Engineer: The target is the quinol monooxygenase YgiN from Pseudomonadota: MSEVHMVAVLYAKTGKEKELRNDLTVITEKSRKEEGNLEYDLFEDRNDPRRFVLIEHWRGATDQDRHHNQSDHIRHFHDNGDRNVERREAIYLLQKVV

The starting antibody Fv is: VH: QVQLQESGPGLVKPSETLSLTCTVSGGSISESFSWWGWIRQPPGKGLEWIGSIFVGGYINYNPSLKSRVTISVDTSKNQFSLKMNSMTAADTAVYYCARDEEDYFPITPSVNSQLFGYWGQGTLVTVSS VL: QSALTQPPSVSGAPGQRVAISCTGSSANIGARSNVHWYQQLPRTAPKLLIYGNSKRPSGVPDRFSGSQSGTSASLVITGLQPEDEADYFCQSFDTSVFAAVFGTGTKVTVL

Backbone model:
């Protein structure tokens, strides 16, 4: 399987921006330690404090799937952190051009 | 609310190609960031995932069916489709279209469909001569 | 791709507790892939009942609960009601073949 590049945009519940930032910071730090992770970065939209962007780069689809389905930090987020997310605003599965 | 409806022939002859279409209403395939899938259920039996498509044509298939399955999307009609070649009696089943759960929180992004939150009503396809 | 194994049927009287097992392998549930559950009422499409091992979608009563341990998962229905009579399917992801896999299904009968 080829490398995986993806972007996720999460939108915080009003008044939960700091809490979501903290949740996603933990996810980012732990995801960078996973086998097959090449990049995992968290960004905040300068113009909308509710909008958070994750940029992911994985060696292969199996590595990304293991992250999504098996990792404790993602499971913990689903169990505890969804209280701070209003919606998934966008998901991009990307093909590298250059 | 998103609704899905399967359409296509209820009867297919052995060795012929099945062609099914799922029409989506209450939402947009081209403006969503969801996986759209096909799942089948032989009468009185369990469910089998056939494959799923993400907008832009990224597609995953069940390896056991991959050689004879094609999934496509027509964004202008807000539809996605299944073609399955070389049908046999073993392919007789109710065929469902489905959408990955998008409204669920907090679902991290996935490179494959994982969780089927919305289902069509299903359409029975019988393979018989 | 082998299905996840479930008992073909379980039964209980109204108000009782029933449990449905879902047994997988080291490539799916045993690899710690999430387990989801679907309810299928007679002649209808499946409906999501439990996701992420134990979470309930909005509108699903708290008498439905899920759990996972080792290579197996379980769906428990407490306070069994006549409308719970349905087929129940577990679902996970198999990492060796990169595919969603469903259970064989369990018919719940309310006596």
């Amino acid at each position: 399987m080829s490398e995986v590049h993806m972007v996720a945009v999460l939108y915080a519940k009003t008044g939960k921006e700091k809490e979501l930032r903290n949740d996603l910071t933990v996810i980012t730090e732990k995801s960078r330690k996973e086998e097959g992770n090449l990049e995992y970065d968290l960004f905040e939209d300068r113009n909308d404090p509710r909008r958070f962007v994750l940029i992911e780069h994985w060696r292969g689809a199996t590595d990304q799937d293991r992250h999504h389905n098996q990792s404790d930090h993602i499971r913990h987020f689903h169990d505890n952190g969804d209280r701070n997310v209003e919606r998934r605003e966008a998901i991009y599965l990307l093909q590298k051009v250059v | 609310q998103v609704q899905l409806q399967e359409s296509g022939p209820g009867l297919v002859k052995p060795s012929e190609t099945l062609s099914l279409t799922c029409t989506v209403s209450g939402g947009s395939i081209s403006e969503s960031f969801s996986w759209w899938g096909w799942i089948r259920q032989p009468p009185g039996k369990g469910l089998e995932w056939i494959g799923s498509i993400f907008v832009g044509g990224y597609i995953n298939y069940n390896p056991s069916l991959k050689s004879r399955v094609t999934i496509s999307v027509d964004t202008s009609k807000n539809q996605f489709s299944l073609k399955m070649n070389s049908m046999t009696a073993a392919d007789t089943a109710v065929y469902y279209c489905a959408r990955d759960e998008e409204d669920y929180f907090p679902i991290t992004p996935s490179v494959n469909s994982q969780l089927f939150g919305y289902w069509g009503q299903g359409t029975l396809v019988t393979v018989s001569s | 791709q082998s299905a996840l194994t479930q008992p073909p049927s379980v039964s209980g009287a109204p108000g009782q507790r029933v449990a449905i097992s879902c047994t997988g392998s080291s490539a799916n549930i045993g690899a710690r892939s999430n387990v989801h559950w679907y309810q299928q009422l007679p002649r209808t499409a499946p409906k999501l009942l439990i996701y992420g091992n134990s979470k309930r979608p909005s509108g699903v009563p708290d008498r439905f609960s899920g759990s996972q341990s080792g290579t197996s998962a379980s769906l428990v229905i407490t306070g069994l009601q006549p409308e719970d009579e349905a087929d129940y399917f577990c679902q996970s992801f198999d990492t060796s073949v990169f595919a969603a896999v469903f259970g064989t299904g369990t018919k719940v009968t309310v006596l």

Analyst: Every structure and outcome here is computed, not measured.

Engineer: Numbering sequentially along each chain, the first candidate is VH Ser32→Gly/Phe33→Leu/Pro109→Ile. What happens?

Analyst: In CDR-H1, Ser32 has no steady contact, while Phe33 lies against target Glu89, Ala90, Ile91 and Tyr92. In CDR-H3, Pro109 meets target Met6, Ala8 and Ile91, its backbone hydrogen-bonding to Gln64.

The candidate ranks higher and becomes the template for further swaps. Gly32 grazes target Ile91, Leu33 rests on target Arg88 and Ala90, and Ile109 keeps target Gln64 and Ile91. The aliphatic side chains may fit better, but no swap earns individual credit.

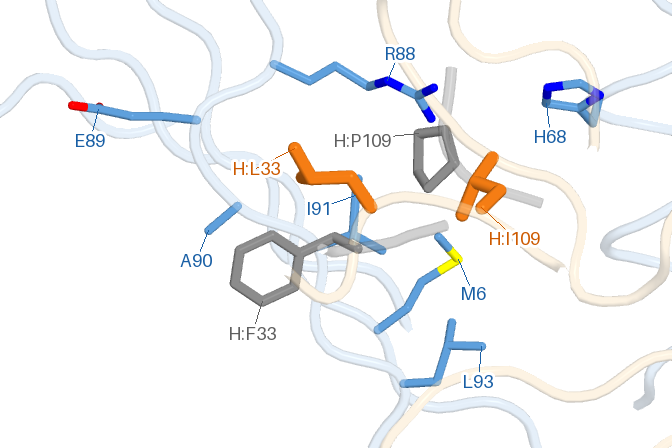
VH Phe33→Leu/Pro109→Ile near target Arg88, Ala90 and Ile91, with old side chains gray, new ones orange and target residues blue. Dashes in these pictures mark polar contacts in a single prediction; the text follows the consensus of the predictions, so the two can differ.

Engineer: What about VH Thr108→Leu with VL Phe93→Tyr/Phe98→Met?

Analyst: VH Thr108 hydrogen-bonds to target His68 and Arg88. Both CDR-L3 phenylalanines touch target Asp65, and Phe98 also reaches target Ala61 and Thr62.

This ranks far lower. Leu108 trades its bonds for packing against target Ile74, Tyr93 bonds to target Asp65, and Met98 only brushes target Thr62. Lost bonds and aromatic packing may outweigh the gains.

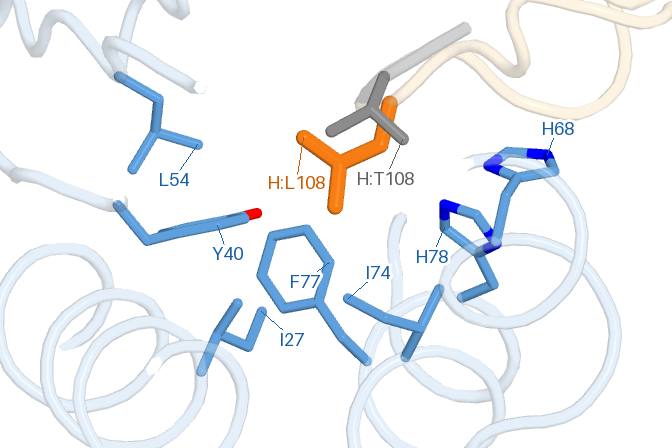
VH Thr108→Leu near target His68 and Ile74.

Engineer: And VH Gly32→Val/Gln114→Arg with VL Asn34→Ser?

Analyst: VH Gly32 grazes target Ile91, VH Gln114 bonds to target Asp65 and touches Asn69, and VL Asn34 bonds to target Arg75.

It ranks much lower. Arg114 forms a salt bridge with target Asp65, but Val32 and Ser34 lack steady contacts, and VH Val111 loses its backbone bond to target Gln64. The new charge pair apparently cannot compensate.

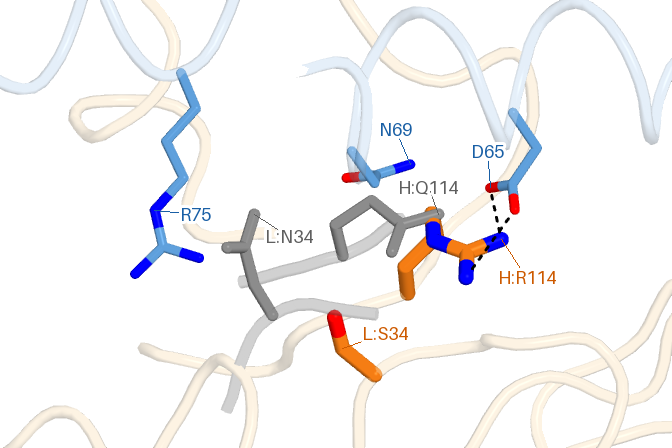
VH Gln114→Arg and VL Asn34→Ser beside target Asp65, Asn69 and Arg75.

Engineer: How does VH Phe54→Leu/Ile107→Leu/Ile109→Val fare?

Analyst: Phe54, in CDR-H2, covers target Ile91 and Leu93. Ile107 meets target Leu10, Phe77 and His78, and Ile109 holds target Gln64 and Ile91.

The ranking is lower. Val109 keeps both partners and Leu107 finds some new ones, but Leu54 loses target Ile91 and VH Trp35 loses target Leu93. Thinner coverage of that hydrophobic strand may be responsible.

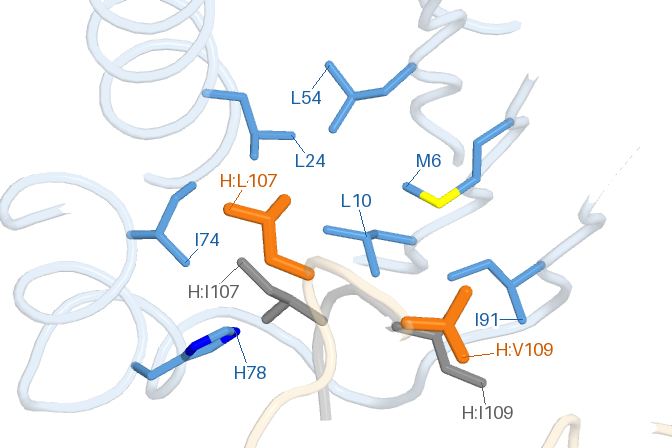
VH Ile107→Leu/Ile109→Val among target Leu10, Leu54, His78 and Ile91.

Engineer: What of VH Pro106→Gln/Val111→Glu with VL Ser33→Asn?

Analyst: VH Pro106 touches target Asp82, VH Val111 sits against target Val4, Ala61 and Gln64, and VL Ser33 skims target Gln70 and Arg75.

This candidate ranks far lower, with no reliable pose to inspect. Burying a charge in Val111's largely nonpolar site is one plausible cause.

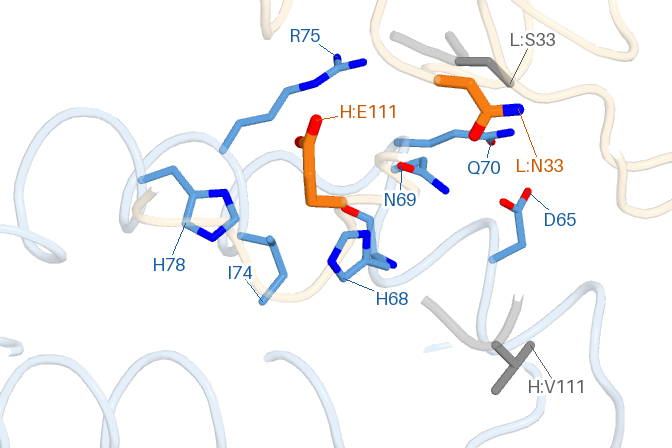
VH Val111→Glu and VL Ser33→Asn overlaid on the template's pose, with target Asp65, Gln70 and Arg75.

Engineer: Next is VH Ile107→Phe/Ser110→Lys with VL Thr95→Arg.

Analyst: VH Ile107 contacts target Leu10, Phe77 and His78, and VH Ser110 leans on target His68. VL Thr95 lightly touches target Thr62, Asp65 and Gln70.

It ranks much lower, and its placement is uncertain. All three side chains grow, so crowding is possible.

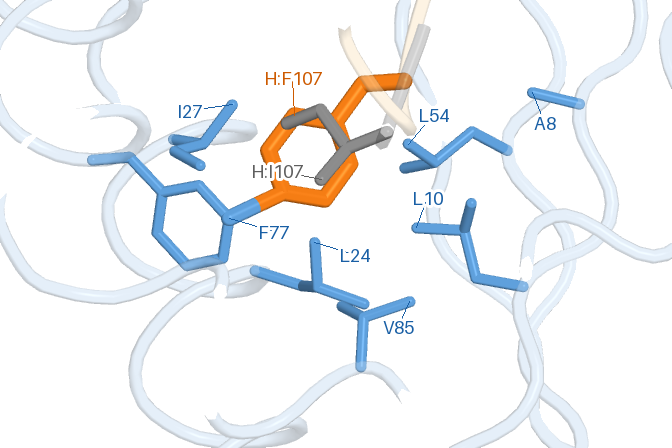
VH Ile107→Phe among target Leu10, Leu24, Ile27 and Phe77.

Engineer: And VH Glu101→Tyr/Ile109→Phe with VL Arg32→Gly?

Analyst: VH Glu101 has no stable partner, while VH Ile109 holds target Gln64 and Ile91. VL Arg32, in CDR-L1, pairs with target Asp72 and hydrogen-bonds to Gln70 and Arg75.

The result ranks far lower, without a dependable pose. Removing the salt bridge or forcing a ring into VH position 109 could each contribute.

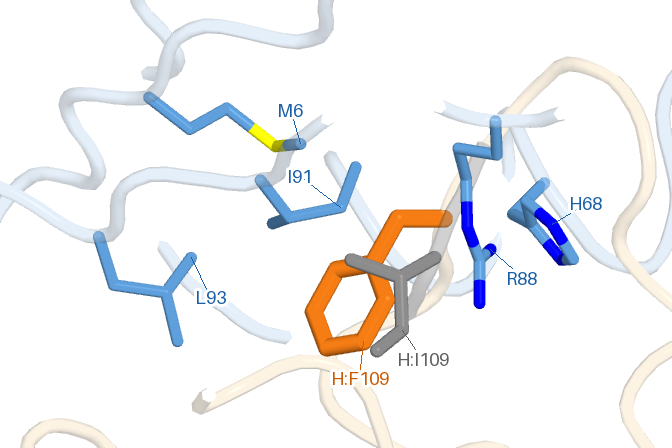
VH Ile109→Phe near target Met6, His68 and Ile91.

Engineer: What does VH Val111→Ile do alone?

Analyst: Valine touches target Val4, Ala61 and Gln64, with a backbone bond to the last.

Isoleucine ranks higher and joins the template. It keeps those contacts and also reaches target Leu93, so its extra carbon probably fills spare hydrophobic space.

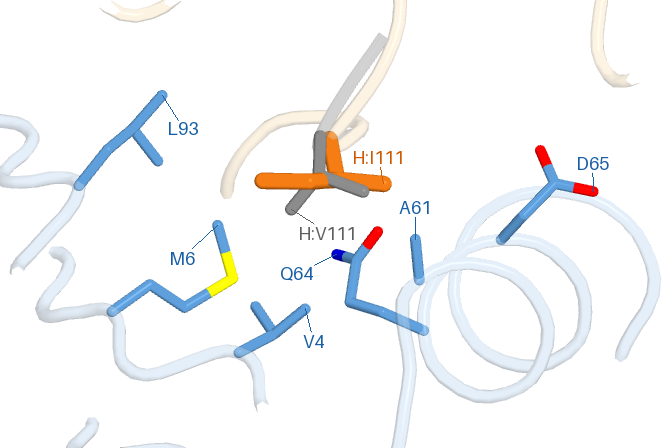
VH Val111→Ile beside target Val4, Ala61, Gln64 and Leu93.

Engineer: And VL Arg32→Gln?

Analyst: Arginine makes the salt bridge to target Asp72, lies along Gln70 and bonds to its backbone, though it also sits near the target's positive Arg75.

Glutamine ranks far lower. Only its backbone bond to target Arg75 survives, suggesting that arginine's charge and reach are worth more than any relief from repulsion.

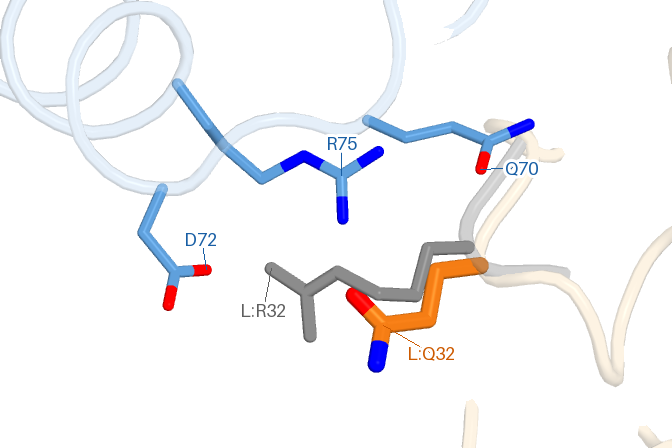
VL Arg32→Gln with target Gln70, Asp72 and Arg75.

Engineer: How about VH Glu102→Pro with VL Arg32→Ser/Asn53→Tyr?

Analyst: VH Glu102 bonds through its backbone to target Arg88. VL Arg32 engages target Gln70, Asp72 and Arg75, and VL Asn53 grazes that same Arg75.

Together they rank much lower. Pro102 and Tyr53 preserve the old contacts, but Ser32 merely brushes target Gln70, and VL Asn34 loses target Arg75. Arginine's removal probably contributes, given its effect alone.

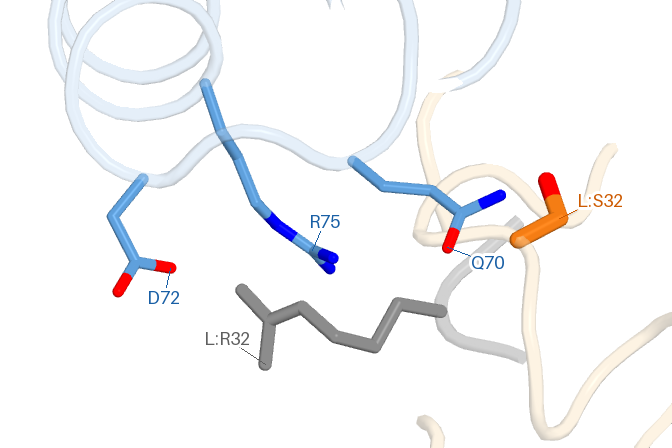
VL Arg32→Ser near target Gln70, Asp72 and Arg75.

Engineer: What about just VH Glu102→Ser?

Analyst: Glutamate's only steady contact is that backbone bond to target Arg88.

Serine ranks far lower, despite keeping the bond and adding another to the same residue. VL Arg32 loses its bond to target Gln70, but the contacts do not readily explain so large a drop. Negative charge near target Arg88 may matter.

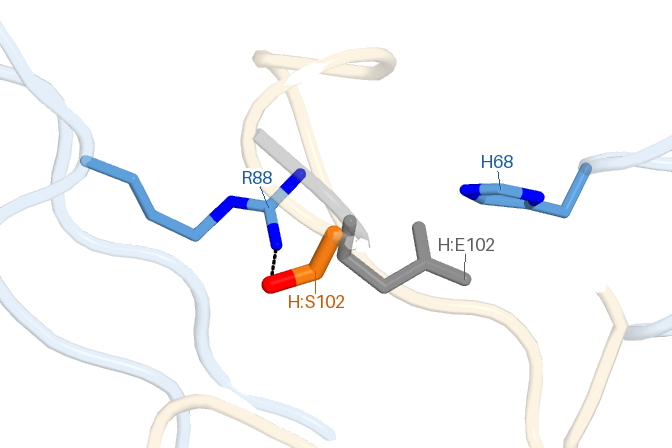
VH Glu102→Ser beside target His68 and Arg88.

Engineer: Next comes VH Asp103→Tyr/Ser110→Ala/Ile111→Asn.

Analyst: Asp103 forms a salt bridge with target Arg88, Ser110 bonds to target His68 and Asn69, and Ile111 nestles among target Val4, Ala61, Gln64 and Leu93.

This ranks much lower and yields no trustworthy pose. A charge, a hydroxyl and a hydrophobic side chain disappear together, and any could matter.

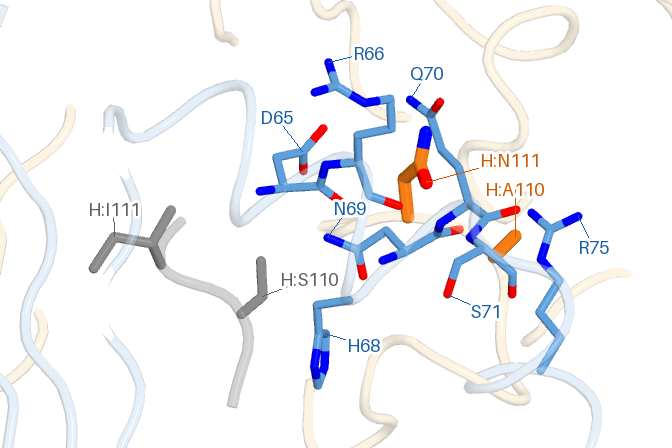
VH Ser110→Ala/Ile111→Asn overlaid on the template's pose, with target Asp65, His68 and Asn69.

Engineer: And VH Thr108→Ser?

Analyst: Threonine touches target Ala8 and bonds to target His68 and, through its backbone, Arg88.

Serine ranks higher, making this the template. It keeps the backbone bond and now hydrogen-bonds to target Glu56 instead of His68. Shedding the methyl may let the hydroxyl turn toward that carboxylate, a bond the earlier leucine could not offer.

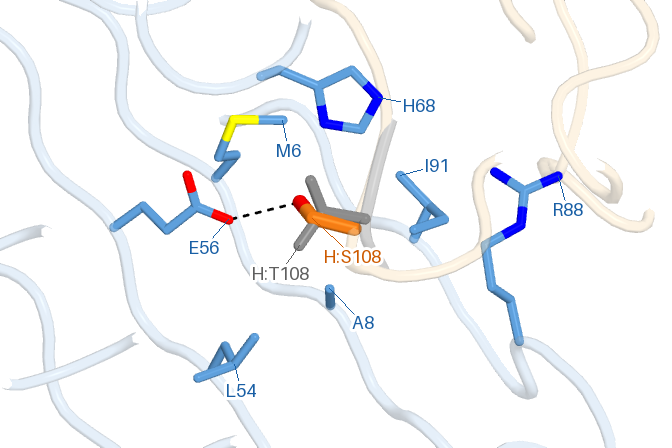
VH Thr108→Ser among target Ala8, Glu56, His68 and Arg88.

Engineer: What follows from VH Ile109→Gln with VL Arg32→Asn/Asn34→Thr?

Analyst: VH Ile109 holds target Gln64 and Ile91, while VL Arg32 and Asn34 together engage target Gln70, Asp72 and Arg75.

The candidate ranks far lower, and its contacts cannot be assigned confidently. Losing arginine is again a likely cause, perhaps compounded by a polar side chain beside target Ile91.

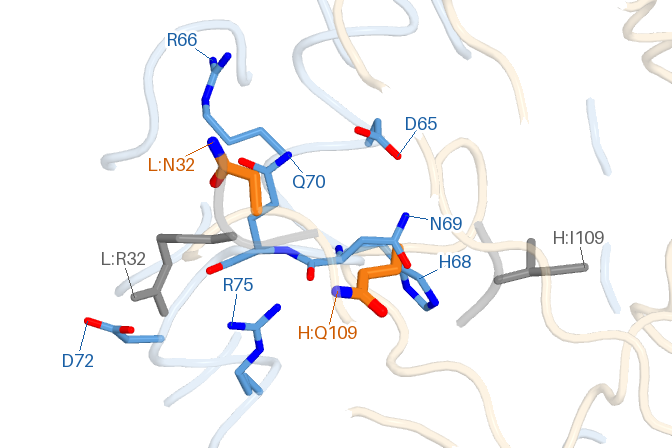
VH Ile109→Gln and VL Arg32→Asn overlaid on the template's pose, with target Gln70, Asp72 and Arg75.

Engineer: And VH Leu33→Gly?

Analyst: Leucine lies against target Arg88, Ala90 and Ile91, with a backbone bond to Arg88.

Glycine ranks lower. The bond stays, but the packing goes, as does VH Asp103's salt bridge to target Arg88. A side chain here may help steady that arginine.

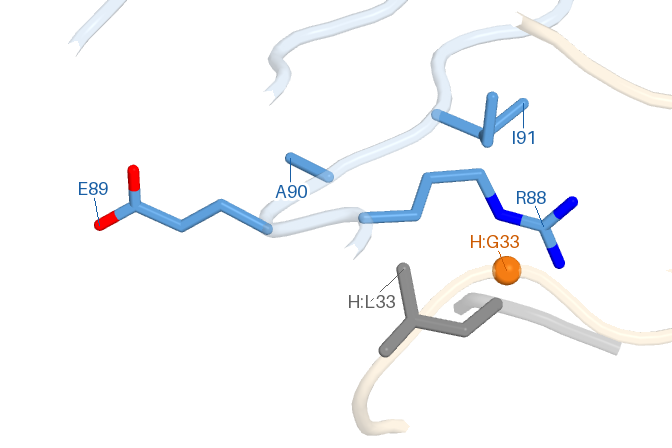
VH Leu33→Gly beside target Arg88, Ala90 and Ile91.

Engineer: Which design is best overall?

Analyst: The one carrying VH Ser32→Gly/Phe33→Leu/Thr108→Ser/Pro109→Ile/Val111→Ile, with VL unchanged. It ranks far higher than the start, and its interface is confidently predicted: VH: QVQLQESGPGLVKPSETLSLTCTVSGGSISEGLSWWGWIRQPPGKGLEWIGSIFVGGYINYNPSLKSRVTISVDTSKNQFSLKMNSMTAADTAVYYCARDEEDYFPISISINSQLFGYWGQGTLVTVSS VL: QSALTQPPSVSGAPGQRVAISCTGSSANIGARSNVHWYQQLPRTAPKLLIYGNSKRPSGVPDRFSGSQSGTSASLVITGLQPEDEADYFCQSFDTSVFAAVFGTGTKVTVL

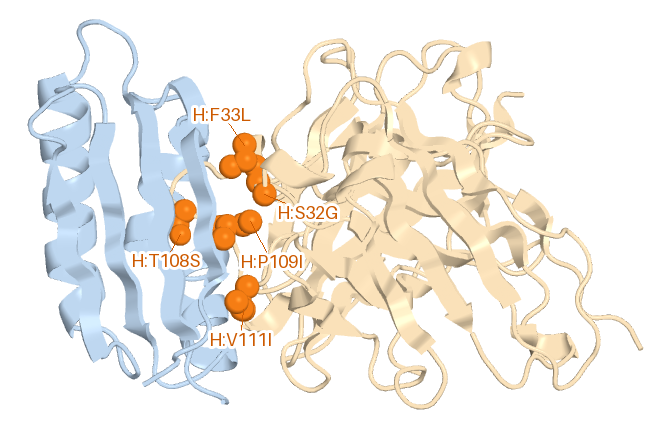
The final complex, with the target pale blue, the binder pale orange and side chains differing from the start as orange spheres.

Engineer: So what does this target want from a binder?

Analyst: The predictions favor a CDR-H3 combining aliphatic packing with well-placed polar groups. VH Ile107 meets target Leu24, Ile27 and His78, VH Ile109 meets target Ile91, and VH Ile111 reaches target Val4 and Leu93. VH Ser108 offers a small hydroxyl to target Glu56, while acidic VH Glu102 and Asp103 engage target His68 and Arg88.

Around that loop, hydrophobic VH Leu33, Trp35, Phe54 and Tyr58 cover the target strand from Arg88 to Leu93, and VL Arg32 supplies positive charge to target Asp72.

Single swaps give the clearest support to VH Leu33, Glu102, Ser108 and Ile111, and to VL Arg32. The predictions also discourage aromatic bulk at VH 107 or 109 and polar side chains at VH 109 or 111, though that evidence comes only from combined swaps.